The target is an LVIVD repeat-containing protein from Flavobacteriaceae.

Target sequence: MKKIKLLFFSLTLVGTLSLQSCFYNYYDDDDVPSQPHYSQYQAVIMSRAQLESSIKMTAPKNMIKAGKIYVKDTYIFITDENKGFHIYDNSNPNAPQLTGFLEVPGATDMAIKNNTIYINQAVDLVAVSINNSQVTVHKRIKNTFPQKISPDGWVHYAGENEIIVDWKS

Starting minibinder: DDDDDDAIIALAFRSFREIIRRKRRRISRRALRREIRRLHRKARRYFRRRGASSLILQMADVAYELALRRI

Backbone model:
């Protein structure tokens, strides 16, 4: 019965978008690669078990691919694309201290609400908190986001146990 | 039930993002943002009627926030 409501909910969402009064049919032929081609990038894949056990605090690391910056109280988080977040103690703004790295394979973004950090880890949405340099995962909602598409537009069609966390050349 | 609420969130966003990906080239970014926000409000009303936990509601809100950042 609840699965029927889930299907009805999904059909309602699709229906409202598809019933736009435009006279055009929207097909995704433009979004599907024509015939199999080799990407210039290789997918980095984790199993479901590897992904769900992959979040941890580590010692500071070198920045590889900087992304967005997030500020909460005296802390600064700097995204390292698909790897996690560098953590700075900025209680003295003249001397920010790099204190650690929050390892989150496949993460590109976060939202901080009060003391909870929400992260898009690959296909999942996770809620975490950090206390005394220890990370706690409070909740994971599986398969919230689509699989990552390569930088050159390649789509890897993988099963539920093959989760793309990065694309590298 | 939290497992059911998780499944509803995941399915809604998977279907929603697939539709956005397919239609992105045919509607403006502003119109797309309006549709995402409209669907967010509908989903929120649904979860409130089910008595979803405050954590589930917040995670749903964050999922839409993160989706809007990508548009």
């Amino acid at each position: 019965m609840k699965k029927i409501k889930l299907l009805f909910f999904s059909l309602t969402l699709v229906g409202t978008l598809s019933l736009q009064s435009c006279f055009y049919n929207y097909y995704d032929d433009d979004d599907v690669p024509s015939q199999p081609h080799y990407s210039q990038y290789q997918a980095v894949i984790m199993s479901r078990a590897q992904l769900e056990s992959s979040i941890k605090m580590t010692a500071p690391k070198n920045m590889i691919k900087a992304g967005k910056i997030y500020v909460k109280d005296t802390y600064i988080f700097i995204t390292d694309e698909n790897k996690g977040f560098h953590i700075y103690d900025n209680s003295n703004p003249n001397a920010p201290q790099l204190t650690g790295f929050l390892e989150v394979p496949g993460a590109t973004d976060m939202a901080i609400k009060n003391n909870t950090i929400y992260i898009n880890q690959a296909v999942d949405l996770v809620a975490v908190s950090i206390n005394n340099s220890q990370v706690t995962v409070h909740k994971r909602i599986k398969n919230t986001f689509p699989q990552k598409i390569s930088p050159d537009g390649w789509v890897h069609y993988a099963g539920e146990n093959e989760i793309i966390v990065d694309w590298k050349s | 039930d939290d497992d059911d609420d998780d499944a509803i969130i995941a399915l809604a966003f998977r279907s929603f993002r697939e539709i956005i990906r397919r239609k992105r080239r045919r509607i403006s970014r502003r119109a797309l943002r309006r549709e995402i926000r409209r669907l967010h409000r509908k989903a929120r009303r649904y979860f409130r009627r089910r008595g979803a936990s405050s954590l589930i509601l917040q995670m749903a809100d964050v999922a839409y926030e993160l989706a809007l950042r990508r548009i």

All structures and binding outcomes here were predicted by computation, and none was measured.

The first mutant, D4G+R17Q+R21E, ranked level with the starting design. All three replacements were in the binder's first helix. Position 4 made no lasting contact either way, and Glu21 gave up Arg21's faint touch on target Asp31. Arg17 had leaned on target Pro146, whereas Gln17 lay against neighbouring Phe145 in a shifted pose, so one loop contact may have stood in for another. The starting design remained the incumbent, the best so far and the parent of the next mutant.

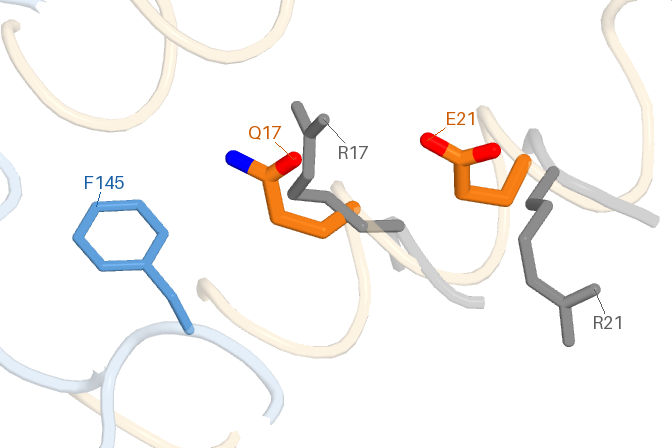
R17Q and R21E near target Phe145, with old side chains in gray, new ones in orange and target residues in blue. Each close-up shows one of several predicted models, with close polar atoms joined by dashes; only those that persist from model to model count as bonds in the text.

K23H+E65K was predicted to diminish binding sharply. Binder Lys23 had rested on target Tyr26, and Glu65, in the third helix, had formed a salt bridge with target Lys113. The mutant had no reliable pose. Putting a lysine opposite a lysine is a plausible cause, though the two replacements were not separated.

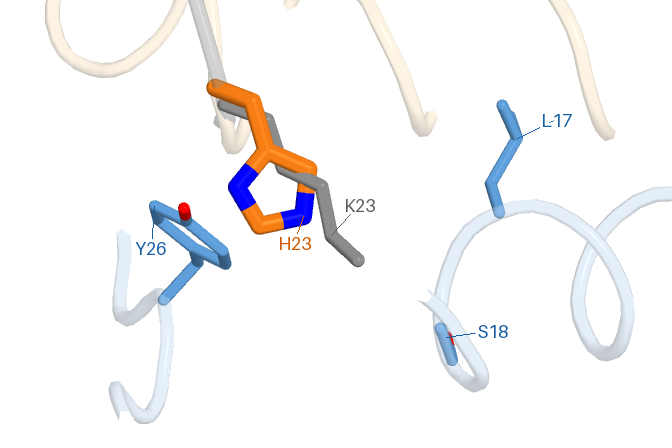
K23H with target Leu17, Ser18 and Tyr26.

L11S+M59E ranked far worse. Binder Leu11 had no persistent partner, but Met59 in the third helix had nestled among target Tyr118, Leu125, Val126, Ala127, Lys139 and Ile141. No dependable pose emerged. Burying a carboxylate in that largely hydrophobic strand surface would be costly, which made M59E the likelier culprit.

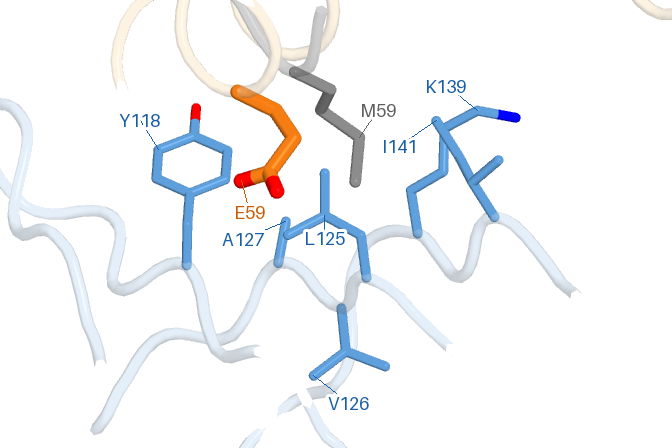
M59E among target Tyr118, Leu125, Val126, Ala127, Lys139 and Ile141.

L55S underperformed in silico. Leu55, one turn from Met59 on the binder, had packed against target Lys139, and the short, polar serine held no contact. As the pose moved, Met59 lost target Leu125 and Ala127, and new contacts elsewhere did not compensate. Leucine probably helped seat this end of the helix.

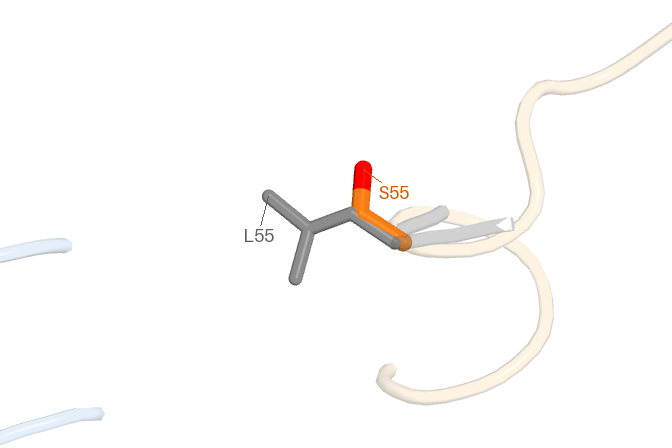
L55S, with no target residue close enough to be drawn.

Predicted binding fell steeply with Y46F+L66T. Tyr46, in the binder's second helix, had only grazed target Phe9, while Leu66 in the third had lain against target Asp109 and Phe145. The mutant could not be placed with confidence. Threonine is smaller and less suited to a helix than leucine, so it may have weakened that packing, although Y46F could have contributed.

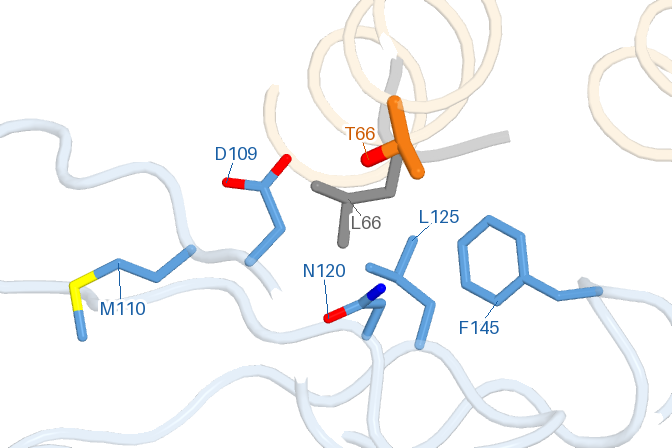
L66T with target Asp109, Met110, Asn120, Leu125 and Phe145.

I9Y+S15T outperformed the incumbent in silico and took its place. In the binder's first helix, Tyr9 lost the contact Ile9 had made with target Ile141, and Thr15 just brushed target Leu17, where serine had held nothing. The pose shifted, but these contacts did not explain the gain.

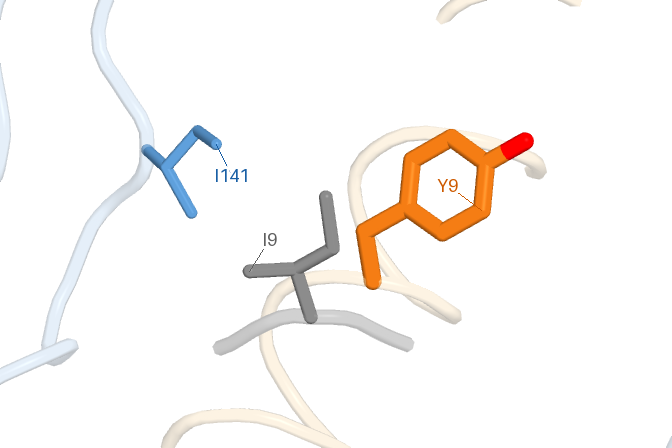
I9Y near target Ile141.

A10Y left the ranking essentially unchanged and was not kept. Binder Ala10 had skimmed target Lys142, and the tyrosine found no regular partner. In the adjusted pose, binder Ile8 met target Ile141, and binder Phe16 met target Phe145 and Pro146, with no net benefit.

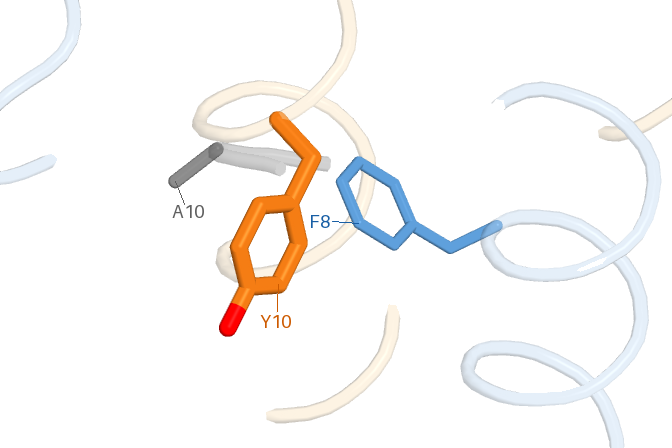
A10Y near target Phe8.

R14K also ranked about even and was set aside. Neither side chain at this first-helix position engaged the target consistently, and the positive charge was preserved, so there was probably little to gain or lose.

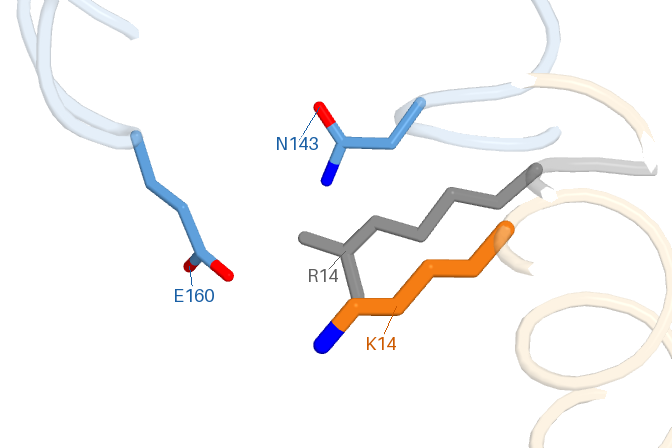
R14K with target Asn143 and Glu160.

R17V+M59W ranked much worse. In the incumbent, binder Arg17 hydrogen-bonded to the backbone of target Asn143 and lay along Thr144 and Pro146, while binder Met59 filled its usual site. The mutant yielded no trustworthy pose. Valine cannot offer that side-chain hydrogen bond, and a rigid indole may not have fitted where flexible methionine did. Either could have been responsible.

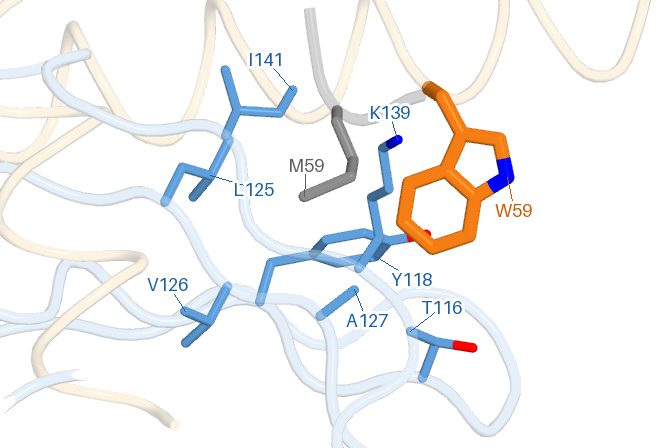
M59W among target Thr116, Tyr118, Leu125, Val126, Ala127, Lys139 and Ile141.

D6M+L11G+L66F made no clear difference to predicted binding. Binder Met6 traded aspartate's salt bridge with target Lys139 for packing on Ile141, and binder Asp3 took over the bridge. Gly11 came marginally close to target Asn143. Phe66 kept leucine's partners and reached further, to target Met110, Ala111, Tyr118, Ile119, Asn120 and Leu125. The site evidently had room for a ring, but broader contact did not lift this combination, and the incumbent stayed.

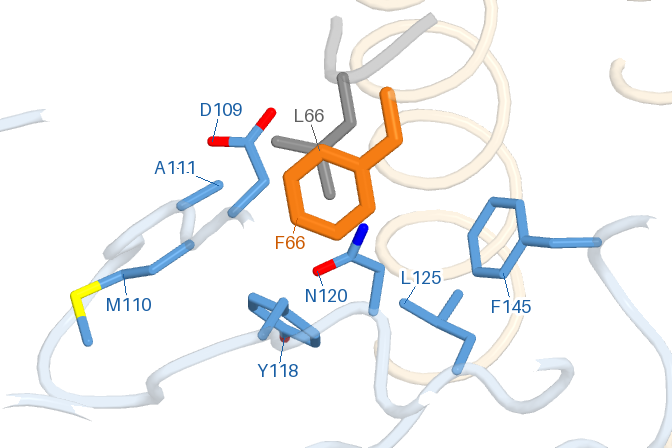
L66F among target Asp109, Met110, Ala111, Tyr118, Asn120, Leu125 and Phe145.

A12M was predicted to boost binding greatly and became the incumbent. Ala12, in the binder's first helix, had scarcely reached target Leu13, whereas methionine packed on Thr144 in the target's loop. The pose shifted, bringing binder Asp5 and Ile8 onto target Ile141 and binder Phe13 onto target Asn25. As a lone replacement it earned the credit, perhaps because the longer side chain helped settle the helix along the strand and loop.

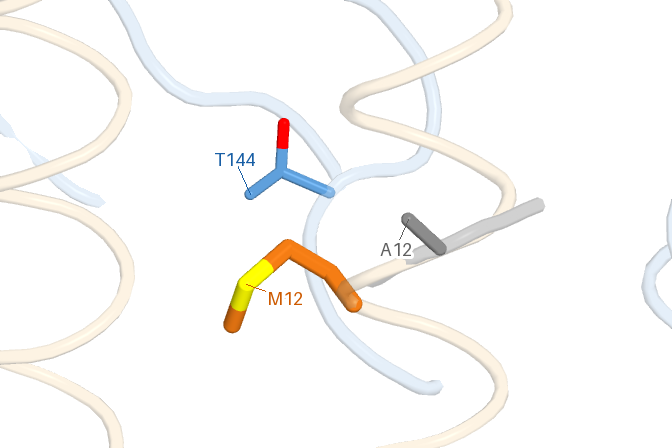
A12M beside target Thr144.

D6M+Y9V+R14K ranked better, and all three replacements were carried forward. The binder took a different pose. Its Met6 packed on target Lys139 and Ile141, where Asp6 had by then lost steady contact. Val9 sat on target Ile141, whereas Tyr9 had come to rest on Asn143. Lys14 hydrogen-bonded to the backbone of that asparagine, which Arg14 had not done. Two nonpolar side chains around an isoleucine made chemical sense, but no single replacement could be credited: R14K alone, and D6M in another combination, had been neutral earlier.

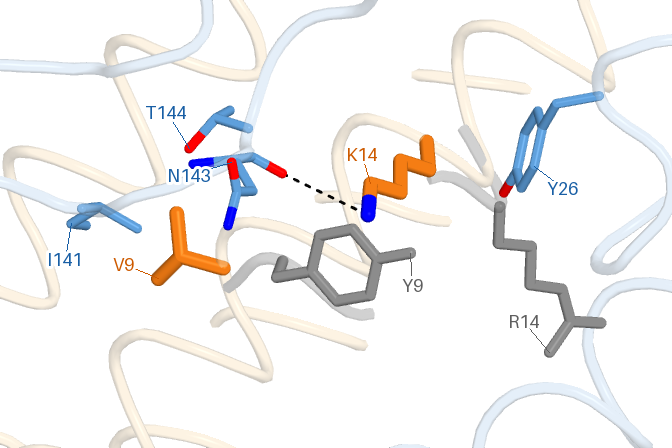
Y9V and R14K with target Tyr26, Ile141, Asn143 and Thr144.

E18D neither helped nor hurt the ranking and was dropped. Glu18 in the binder's first helix had made only glancing contact with target Cys22. The shorter aspartate kept the charge and lost that contact, which apparently mattered little.

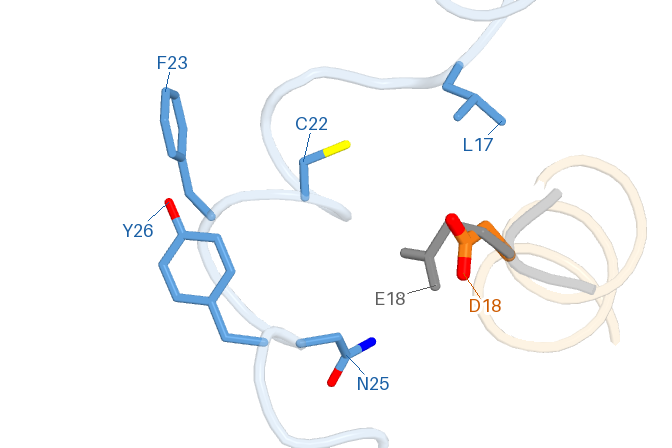
E18D with target Leu17, Cys22, Phe23, Asn25 and Tyr26.

K23R+K42R+L55M tied with the incumbent in silico and did not replace it. Binder positions 23 and 42 had no stable target contact before or after. Met55 kept leucine's contact with target Lys139 and exchanged Tyr118 for Ala127 and His138, while binder Gln58 gained a hydrogen bond to target Tyr118. Set beside the serine result, this suggested that position 55 needed nonpolar bulk more than one exact shape.

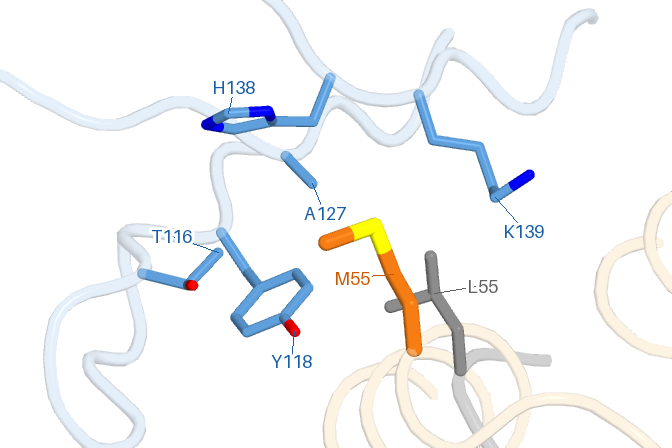
L55M with target Thr116, Tyr118, Ala127, His138 and Lys139.

D4W+L11I underperformed badly in silico. Binder Asp4 had been at the fringe of target Lys2, and neither Trp4 nor either residue at position 11 made a firm contact. The pose moved, however. Binder Met6 and Ile56 came off target Lys139, and binder Ala10 came off target Thr144, although binder Phe13 and Gln58 gained contacts. The harm seemed indirect and could not be pinned on either replacement.

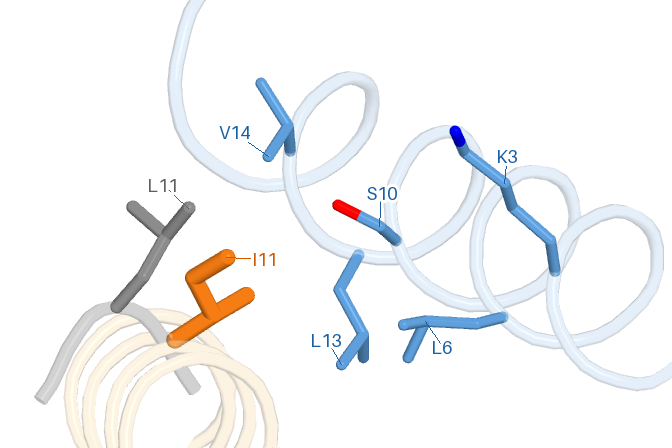
L11I with target Lys3, Leu6, Ser10, Leu13 and Val14.

L11R ranked on a par with the incumbent and was not adopted. Like leucine, arginine at this binder position had no steady target partner. Tolerance of so different a side chain suggested that it lay outside the working interface.

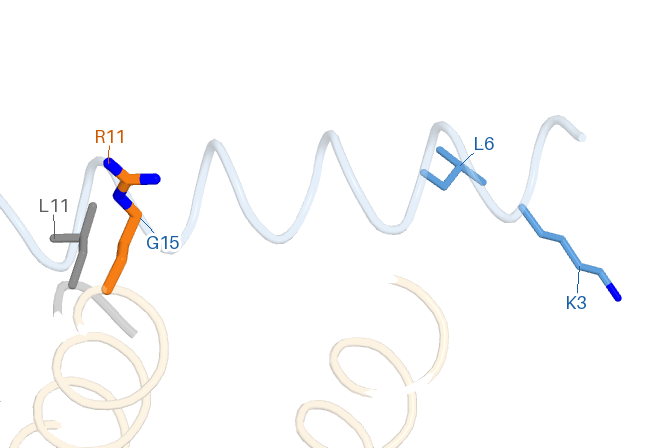
L11R with target Lys3, Leu6 and Gly15.

The best design overall was therefore the one produced by D6M+Y9V+R14K. It differed from the start by D6M+I9V+A12M+R14K+S15T, ranked far better, and had a confidently predicted interface.

Final minibinder: DDDDDMAIVALMFKTFREIIRRKRRRISRRALRREIRRLHRKARRYFRRRGASSLILQMADVAYELALRRI

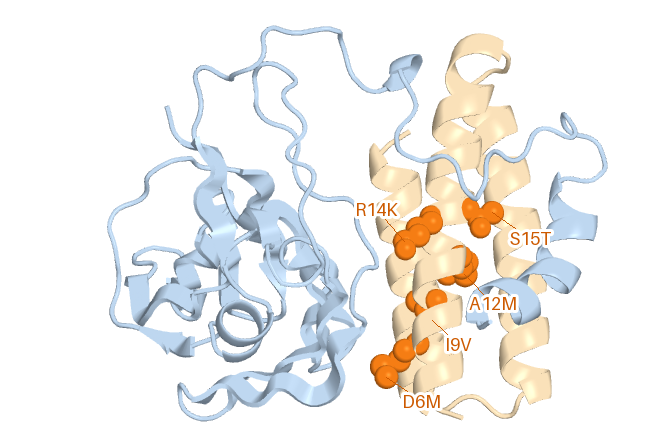
The whole final complex, with the target pale blue, the binder pale orange and side chains that differ from the start as orange spheres.

The predictions favored a binder that covered the target's strands with nonpolar side chains from two helices. On the third helix, that meant Met59 in the site around target Tyr118, Leu125 and Ile141, leucine or methionine at 55, Ile56 and Val62 alongside, and leucine or phenylalanine at 66 against target Phe145. Charged partners lay at the edges, with binder Glu65 pairing with target Lys113, Arg69 with target Asp109, and Asp2 with target Lys139.

On the first helix, the favored arrangement put Met6 and Val9 on target Ile141, with Ala10, Phe13, Lys14 and Arg17 along the target loop from Asn143 to Pro146. Methionine at 12 brought the clearest predicted gain, although it had no steady target contact in the final pose.

The predictions argued against serine at binder position 55. Less certainly, because each came with a second replacement, they disfavored glutamate or tryptophan at 59, lysine at 65, threonine at 66 and valine at 17, as well as the pairing of Trp4 with Ile11.